Mutations in a minibinder against gibberellin-regulated protein 4

The binder covers a surface of Phtheirospermum japonicum gibberellin-regulated protein 4 made of helices and loops, where aromatic side chains lie among polar and charged ones. Every structure and every verdict on binding here comes from prediction, not measurement.

Target sequence: MFYVFLLRIGCASECDRRCSDTQYKNNCLLFCNKCCNKCLCVPPGTYKQKECCPCYNNWKTKEGGPKCP

Starting binder, 81 residues: SLKEAVDEALAEDDADALDDDIKAALRTKGENGDFATLKKVLDKIKKDAKKDKGKGNDAFIAQLDDVEKDFEKADKKVNNQ

Backbone model:
Amino acid sequence: MFYVFLLRIGCASECDRRCSDTQYKNNCLLFCNKCCNKCLCVPPGTYKQKECCPCYNNWKTKEGGPKCP
Amino acid sequence: SLKEAVDEALAEDDADALDDDIKAALRTKGENGDFATLKKVLDKIKKDAKKDKGKGNDAFIAQLDDVEKDFEKADKKVNNQ
Repeated sequence: MFYVFLLRIGCASECDRRCSDTQYKNNCLLFCNKCCNKCLCVPPGTYKQKECCPCYNNWKTKEGGPKCP
Repeated sequence: SLKEAVDEALAEDDADALDDDIKAALRTKGENGDFATLKKVLDKIKKDAKKDKGKGNDAFIAQLDDVEKDFEKADKKVNNQ
């Protein structure tokens, strides 16, 4: 599977796809774009497979939960 | 104070992801200093998000956990005065 290493402007499209399956789309888009802007990588699909983007996968909240959708 | 912690959390850009109804409820409960009711509101939102487990809501739930912990710390600080 190709993992798109994106220019910053491609993050919105990839995050729109990544967040297409949640009812909390605004929150998902906010954090997906924040993470993509740092990592320039969004995992494929709408769920899991974050190991394809280590920076995205490794970003955690203060309590240790995942920061990036 | 709890009110101050709620006001600070809702001023963050990340809070834009919360619905206006939720923000209003959190402000009202923060004004009353009622962490137990604030926690119930947050727990309801987390419960609804967990029903869609597998739809990428885990980061949203983790964010709500962080907010709840911040409110809990603020509530304890006020009670300790």

At the start, binder helix 5 runs across target Tyr24, Asn27, Phe31 and the C-terminal loop. Helix 4 and the loop after it meet target residues 21 to 24, while helix 2 lies against target Asn27, Leu30 and Phe31. Each step mutates the best design so far.

Step 1. Were the binder to take on Ile45 to Thr in helix 4, the predicted result would be essentially unchanged binding. Isoleucine only grazes target Tyr24 and threonine makes no lasting contact, so little seems at stake. Ile45 stays.

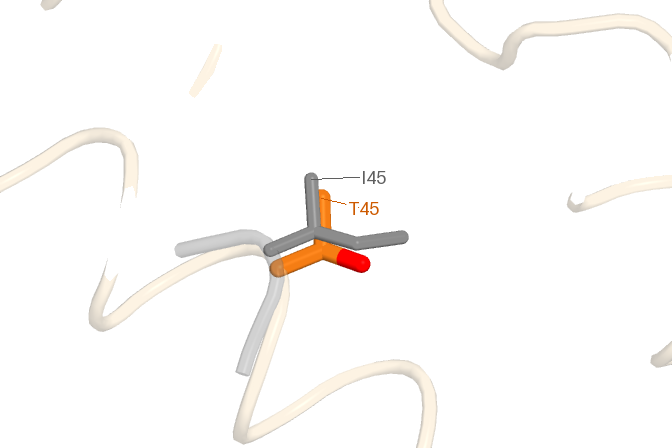
Ile45 to Thr, with the old side chain gray and the new one orange; target residues, blue in close-ups, are too distant to appear here. Dashes in these pictures mark polar contacts in a single prediction; the discussion ignores those that don't recur across predictions.

Step 2. By the model's reckoning, the variant with Phe60 to Asn and Asp66 to Tyr binds far more weakly than the best design so far. In helix 5, Phe60 rests against target Tyr24 and Asn27, while Asp66 hydrogen-bonds to target Thr61 and the backbone of Lys62 and Glu63. The variant cannot be placed reliably and is dropped; losing either set of contacts could be responsible.

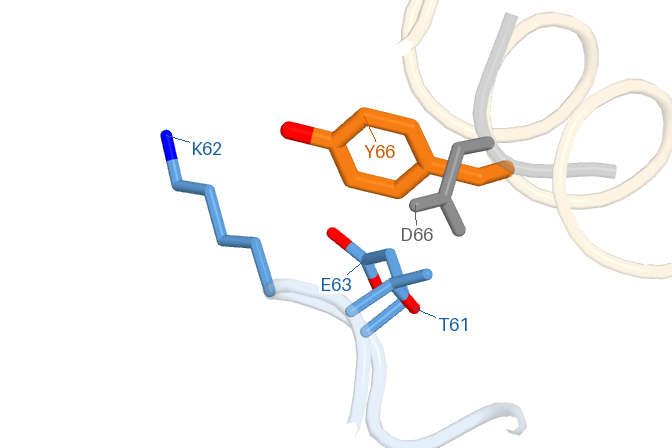
Asp66 to Tyr, with target Thr61, Lys62 and Glu63.

Step 3. Of the best design so far and the variant with Phe60 to Trp and Asp66 to Lys, the better predicted binder is the former, by far. The discarded variant has no dependable binding geometry. Tryptophan may be too bulky, and lysine cannot accept hydrogen bonds as aspartate does.

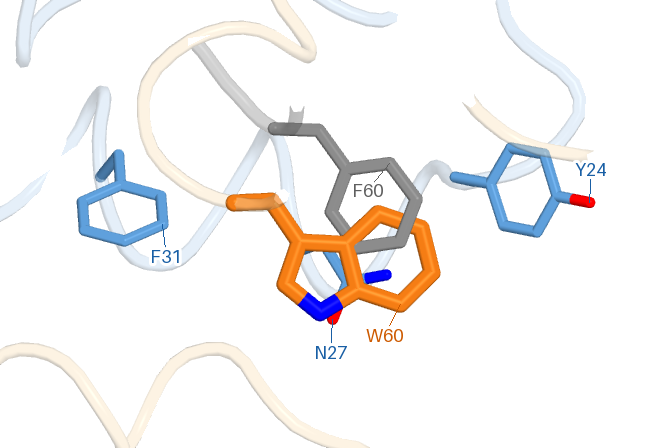
Phe60 to Trp, with target Tyr24, Asn27 and Phe31.

Step 4. Were the binder to adopt Ala49 to Lys in helix 4 and Lys55 to Asn in the loop, the expected result would be weaker binding. Ala49 touches target Tyr24 and hydrogen-bonds to it through the backbone, and Lys55 lies against target Asp21. The new placement is uncertain, but crowding or a lost charge attraction is plausible. Neither mutation is kept.

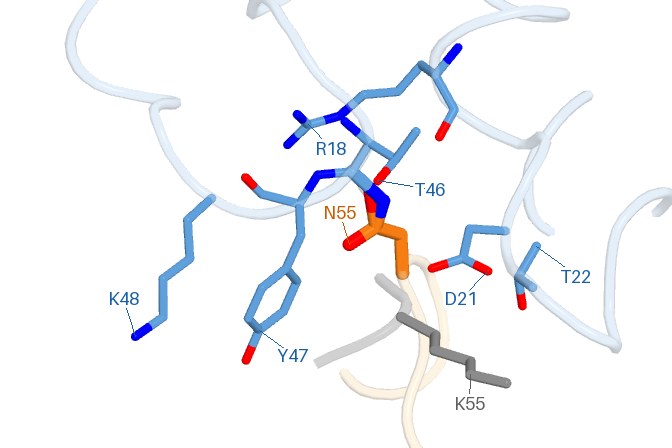
Lys55 to Asn, with target residues including Asp21 and Thr22.

Step 5. The model rates the Gly54 to Tyr variant about as good a binder as the best design so far. This loop position goes from brushing target Tyr47 to resting against it, apparently without benefit, and glycine stays.

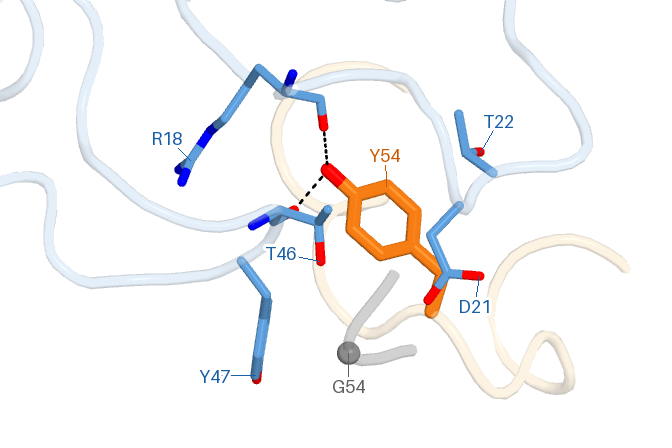
Gly54 to Tyr, with target residues including Thr46 and Tyr47.

Step 6. Between the best design so far and the variant with Gly54 to Met, Phe60 to Glu and Gln63 to Thr, the predictions strongly favor the former. No credible complex emerges, and the variant is dropped. Glutamate may put an unwelcome charge beside target Tyr24, and threonine may be too short to keep Gln63's hydrogen bond to target Asn27 and contact with Phe31.

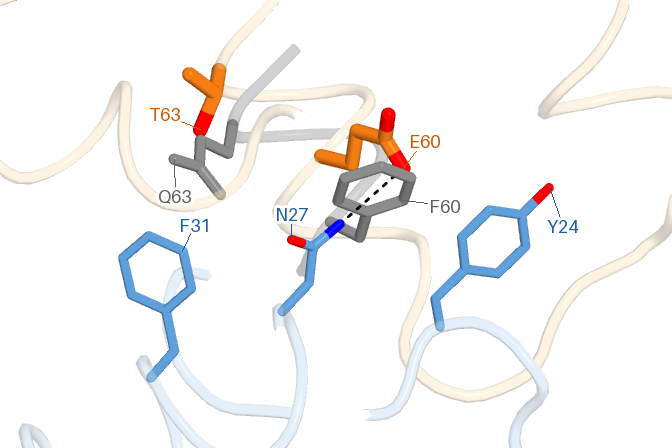
Phe60 to Glu and Gln63 to Thr, with target Tyr24, Asn27 and Phe31.

Step 7. With Asp13 to Ser in helix 2 and Asp58 to Glu in helix 5, predicted binding would stay about the same. Position 13 remains peripheral. Position 58 trades a salt bridge to target Lys50 and contact with Pro66 for a hydrogen bond to target Tyr47, perhaps an even exchange. Both aspartates stay.

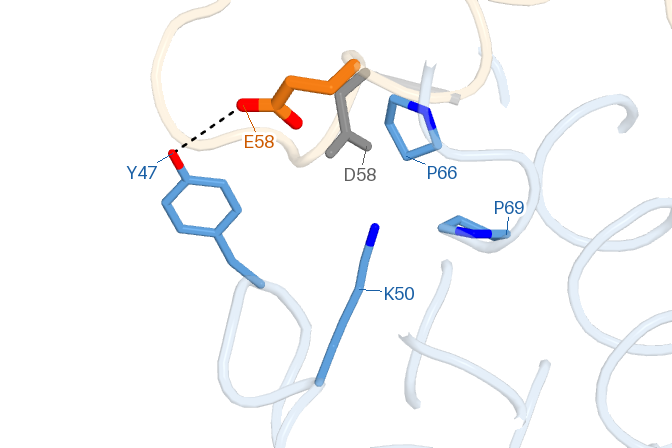
Asp58 to Glu, with target Tyr47, Lys50, Pro66 and Pro69.

Step 8. As modelled, the loop variant with Lys55 to Arg and Gly56 to Asp roughly equals the best design so far. Position 55 shifts from target Asp21 to Thr22, and Asp56 settles against target Tyr47. Polar contacts gained and lost elsewhere may cancel, and neither mutation is kept.

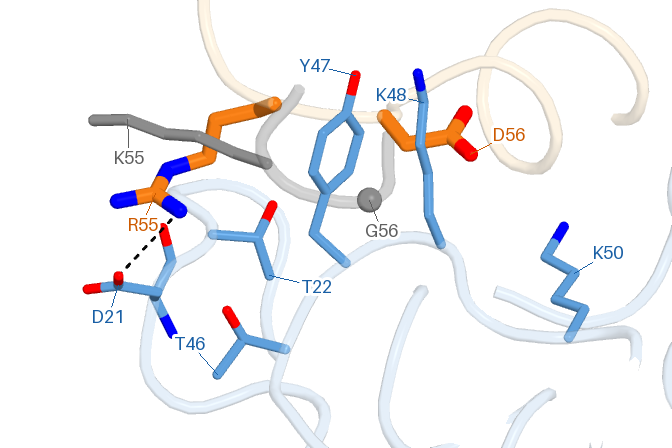
Lys55 to Arg and Gly56 to Asp, with target residues including Asp21, Thr22 and Tyr47.

Step 9. Of the best design so far and the variant with Ala49 to Ile and Gln63 to Phe, the better predicted binder is the variant, by a wide margin. Both positions give up a hydrogen bond, but Ile49 still meets target Tyr24 and Phe63 target Phe31. Binder Asp52 also gains contacts with target Thr22 and Tyr24. More nonpolar surface against the two rings may explain the gain, though neither mutation is tested alone. Both carry forward.

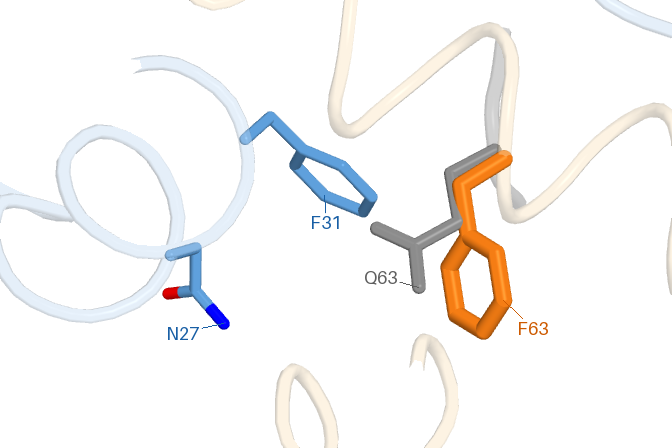
Gln63 to Phe, with target Asn27 and Phe31.

Step 10. By the model's reckoning, the variant with Gly56 to Pro, Phe60 to Tyr and Phe63 back to Gln binds more strongly than the best design so far. Where glycine only skimmed the surface, proline nestles against target Thr22, Cys28, Thr46 and Pro69, and may stiffen the binder's loop. Tyr60 keeps target Tyr24 and Asn27 but loses Phe31, while Gln63 regains its hydrogen bond to target Asn27. All three carry forward, their separate contributions unknown.

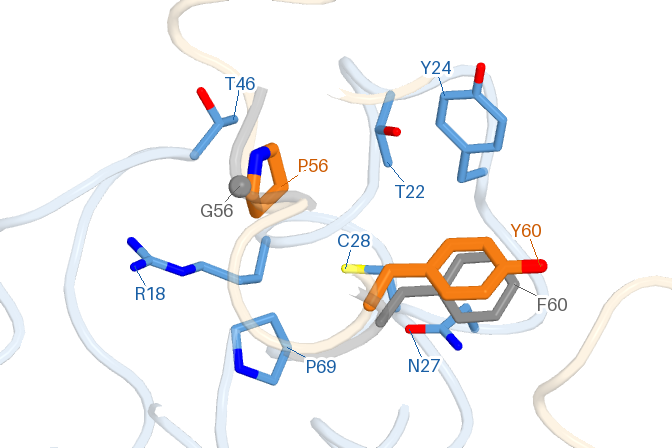
Gly56 to Pro and Phe60 to Tyr, with target residues including Thr22, Tyr24, Asn27 and Cys28.

Step 11. Were the loop to take on Asp52 to Glu, computed binding would hardly change. The longer side chain keeps contact with target Tyr24 and adds hydrogen bonds to target Thr22 and Gln23, so the contacts do not explain the flat result. Asp52 stays.

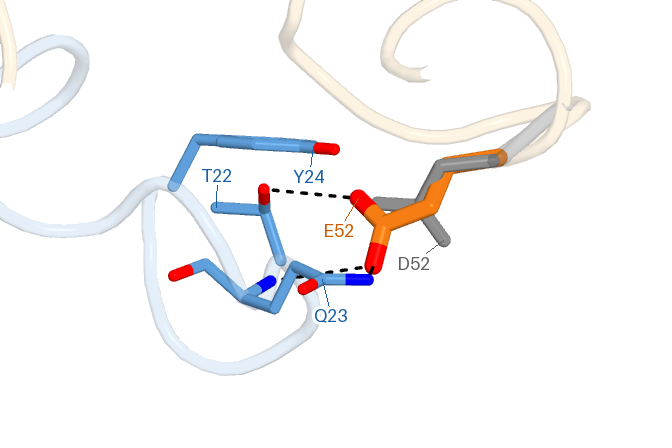
Asp52 to Glu, with target Thr22, Gln23 and Tyr24.

Step 12. Between the best design so far and the variant with Gly54 to Asp and Asn57 to Gly, the former is predicted to bind far better, and is retained. Neither new residue holds a target contact. Asn57's hydrogen bond to target Thr22 disappears, as do neighbouring loop contacts with target Asp21 and Tyr24. Since position 54 tolerated tyrosine, losing Asn57 is the likelier cause, though the added charge could also matter.

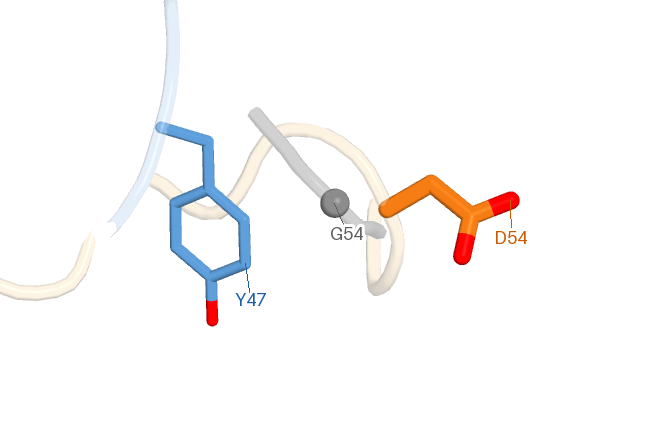
Gly54 to Asp, with target Tyr47.

Step 13. Were the binder to acquire Ile49 to Lys and Asp66 to Tyr, the predicted result would be a large loss of binding. The variant has no trustworthy placement and is dropped. It presumably sacrifices both nonpolar contact with target Tyr24 and hydrogen bonds to target residues 61 to 63.

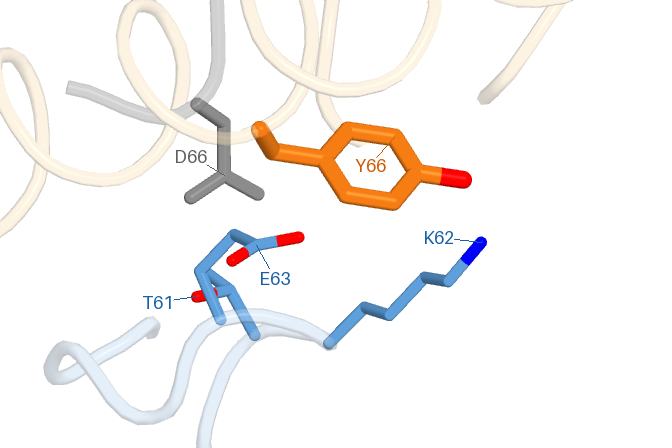
Asp66 to Tyr, with target Thr61, Lys62 and Glu63.

Step 14. The model judges the variant with Lys29 to Phe in helix 3 and Asp52 to Glu a stronger binder than the best design so far. Glu52 again bonds to target Thr22 and Gln23, but it was neutral alone, which points to Phe29 or the combination. Position 29 has no lasting target contact before or after, so its effect may be indirect, perhaps through the binder's fold. Both carry forward.

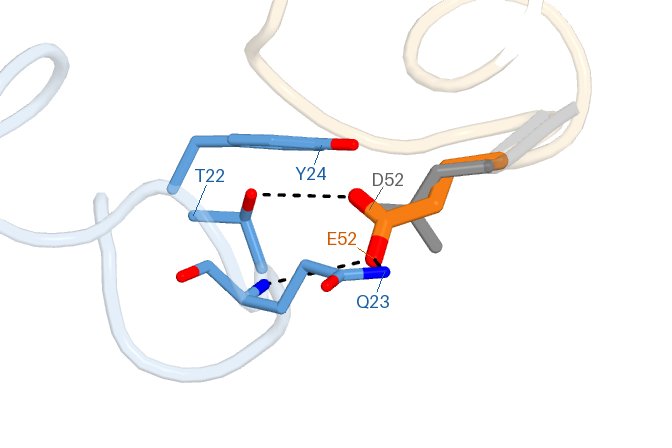
Asp52 to Glu, with target Thr22, Gln23 and Tyr24.

Step 15. Of the best design so far and the variant with Asp58 to Pro, Ala59 to Gly and Tyr60 to Trp, the former is by far the better predicted binder. The rejected variant finds no convincing position. Proline cannot form the salt bridge to target Lys50, glycine may loosen helix 5 and its contact with target Cys68 and Pro69, and tryptophan may again be too large.

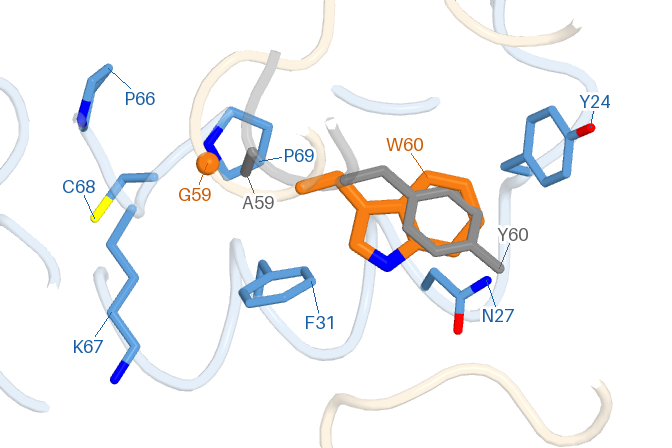
Tyr60 to Trp and Ala59 to Gly, with target residues including Tyr24, Asn27, Cys68 and Pro69.

Step 16. Were the binder to take on Ile45 to Lys, the expected result would be improved binding. Isoleucine here makes no lasting target contact and lysine only brushes target Tyr24, while binder Asp66 gains a hydrogen bond to the backbone of target Glu63. These small changes do not clearly explain the gain. Lys45 is kept.

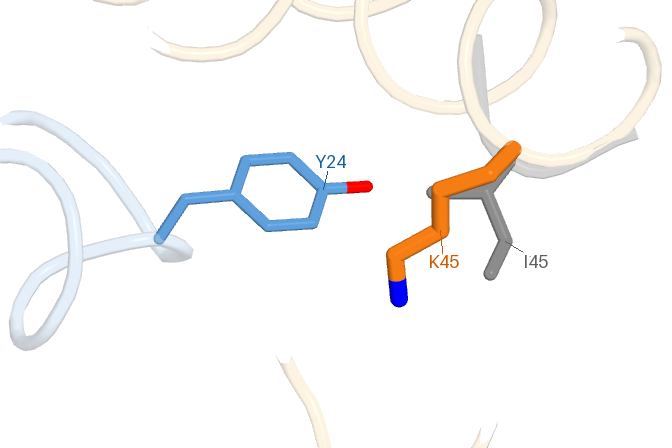
Ile45 to Lys, with target Tyr24.

The best design overall comes from step 16 and is predicted to bind far better than the start, with a confidently modelled interface. It carries Phe29, Lys45, Ile49, Glu52, Pro56 and Tyr60.

Final sequence: SLKEAVDEALAEDDADALDDDIKAALRTFGENGDFATLKKVLDKKKKDIKKEKGKPNDAYIAQLDDVEKDFEKADKKVNNQ

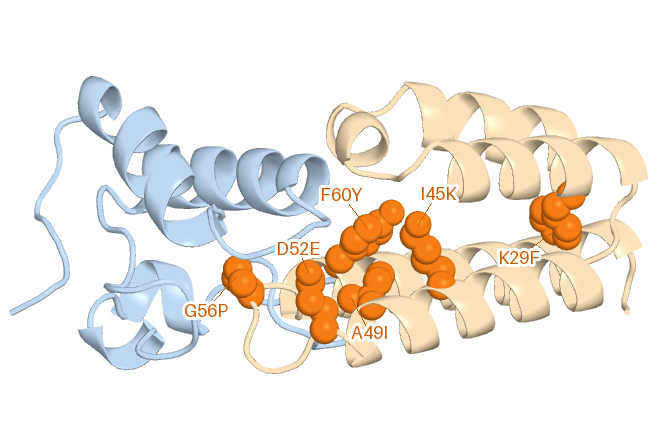
The final complex, with the target pale blue, the binder pale orange and side chains that differ from the start as orange spheres.

The predictions favor a binder that surrounds target Tyr24 with a nonpolar side chain at 49 and phenylalanine or tyrosine at 60, and covers target Phe31 with glutamine or phenylalanine at 63. In the binder's loop they favor proline at 56, with Asn57 and Glu52 hydrogen-bonding to target Thr22. Along helix 5, they favor keeping Ala59 and the hydrogen-bonding Asp66 against the target's C-terminal loop, and an acidic residue at 58. Binder Phe29 and Lys45 appear to help with little or no direct contact. The binder changes to avoid, each seen only in combination, are lysine at 49, glycine at 57 or 59, proline at 58, asparagine, glutamate or tryptophan at 60, and tyrosine or lysine at 66.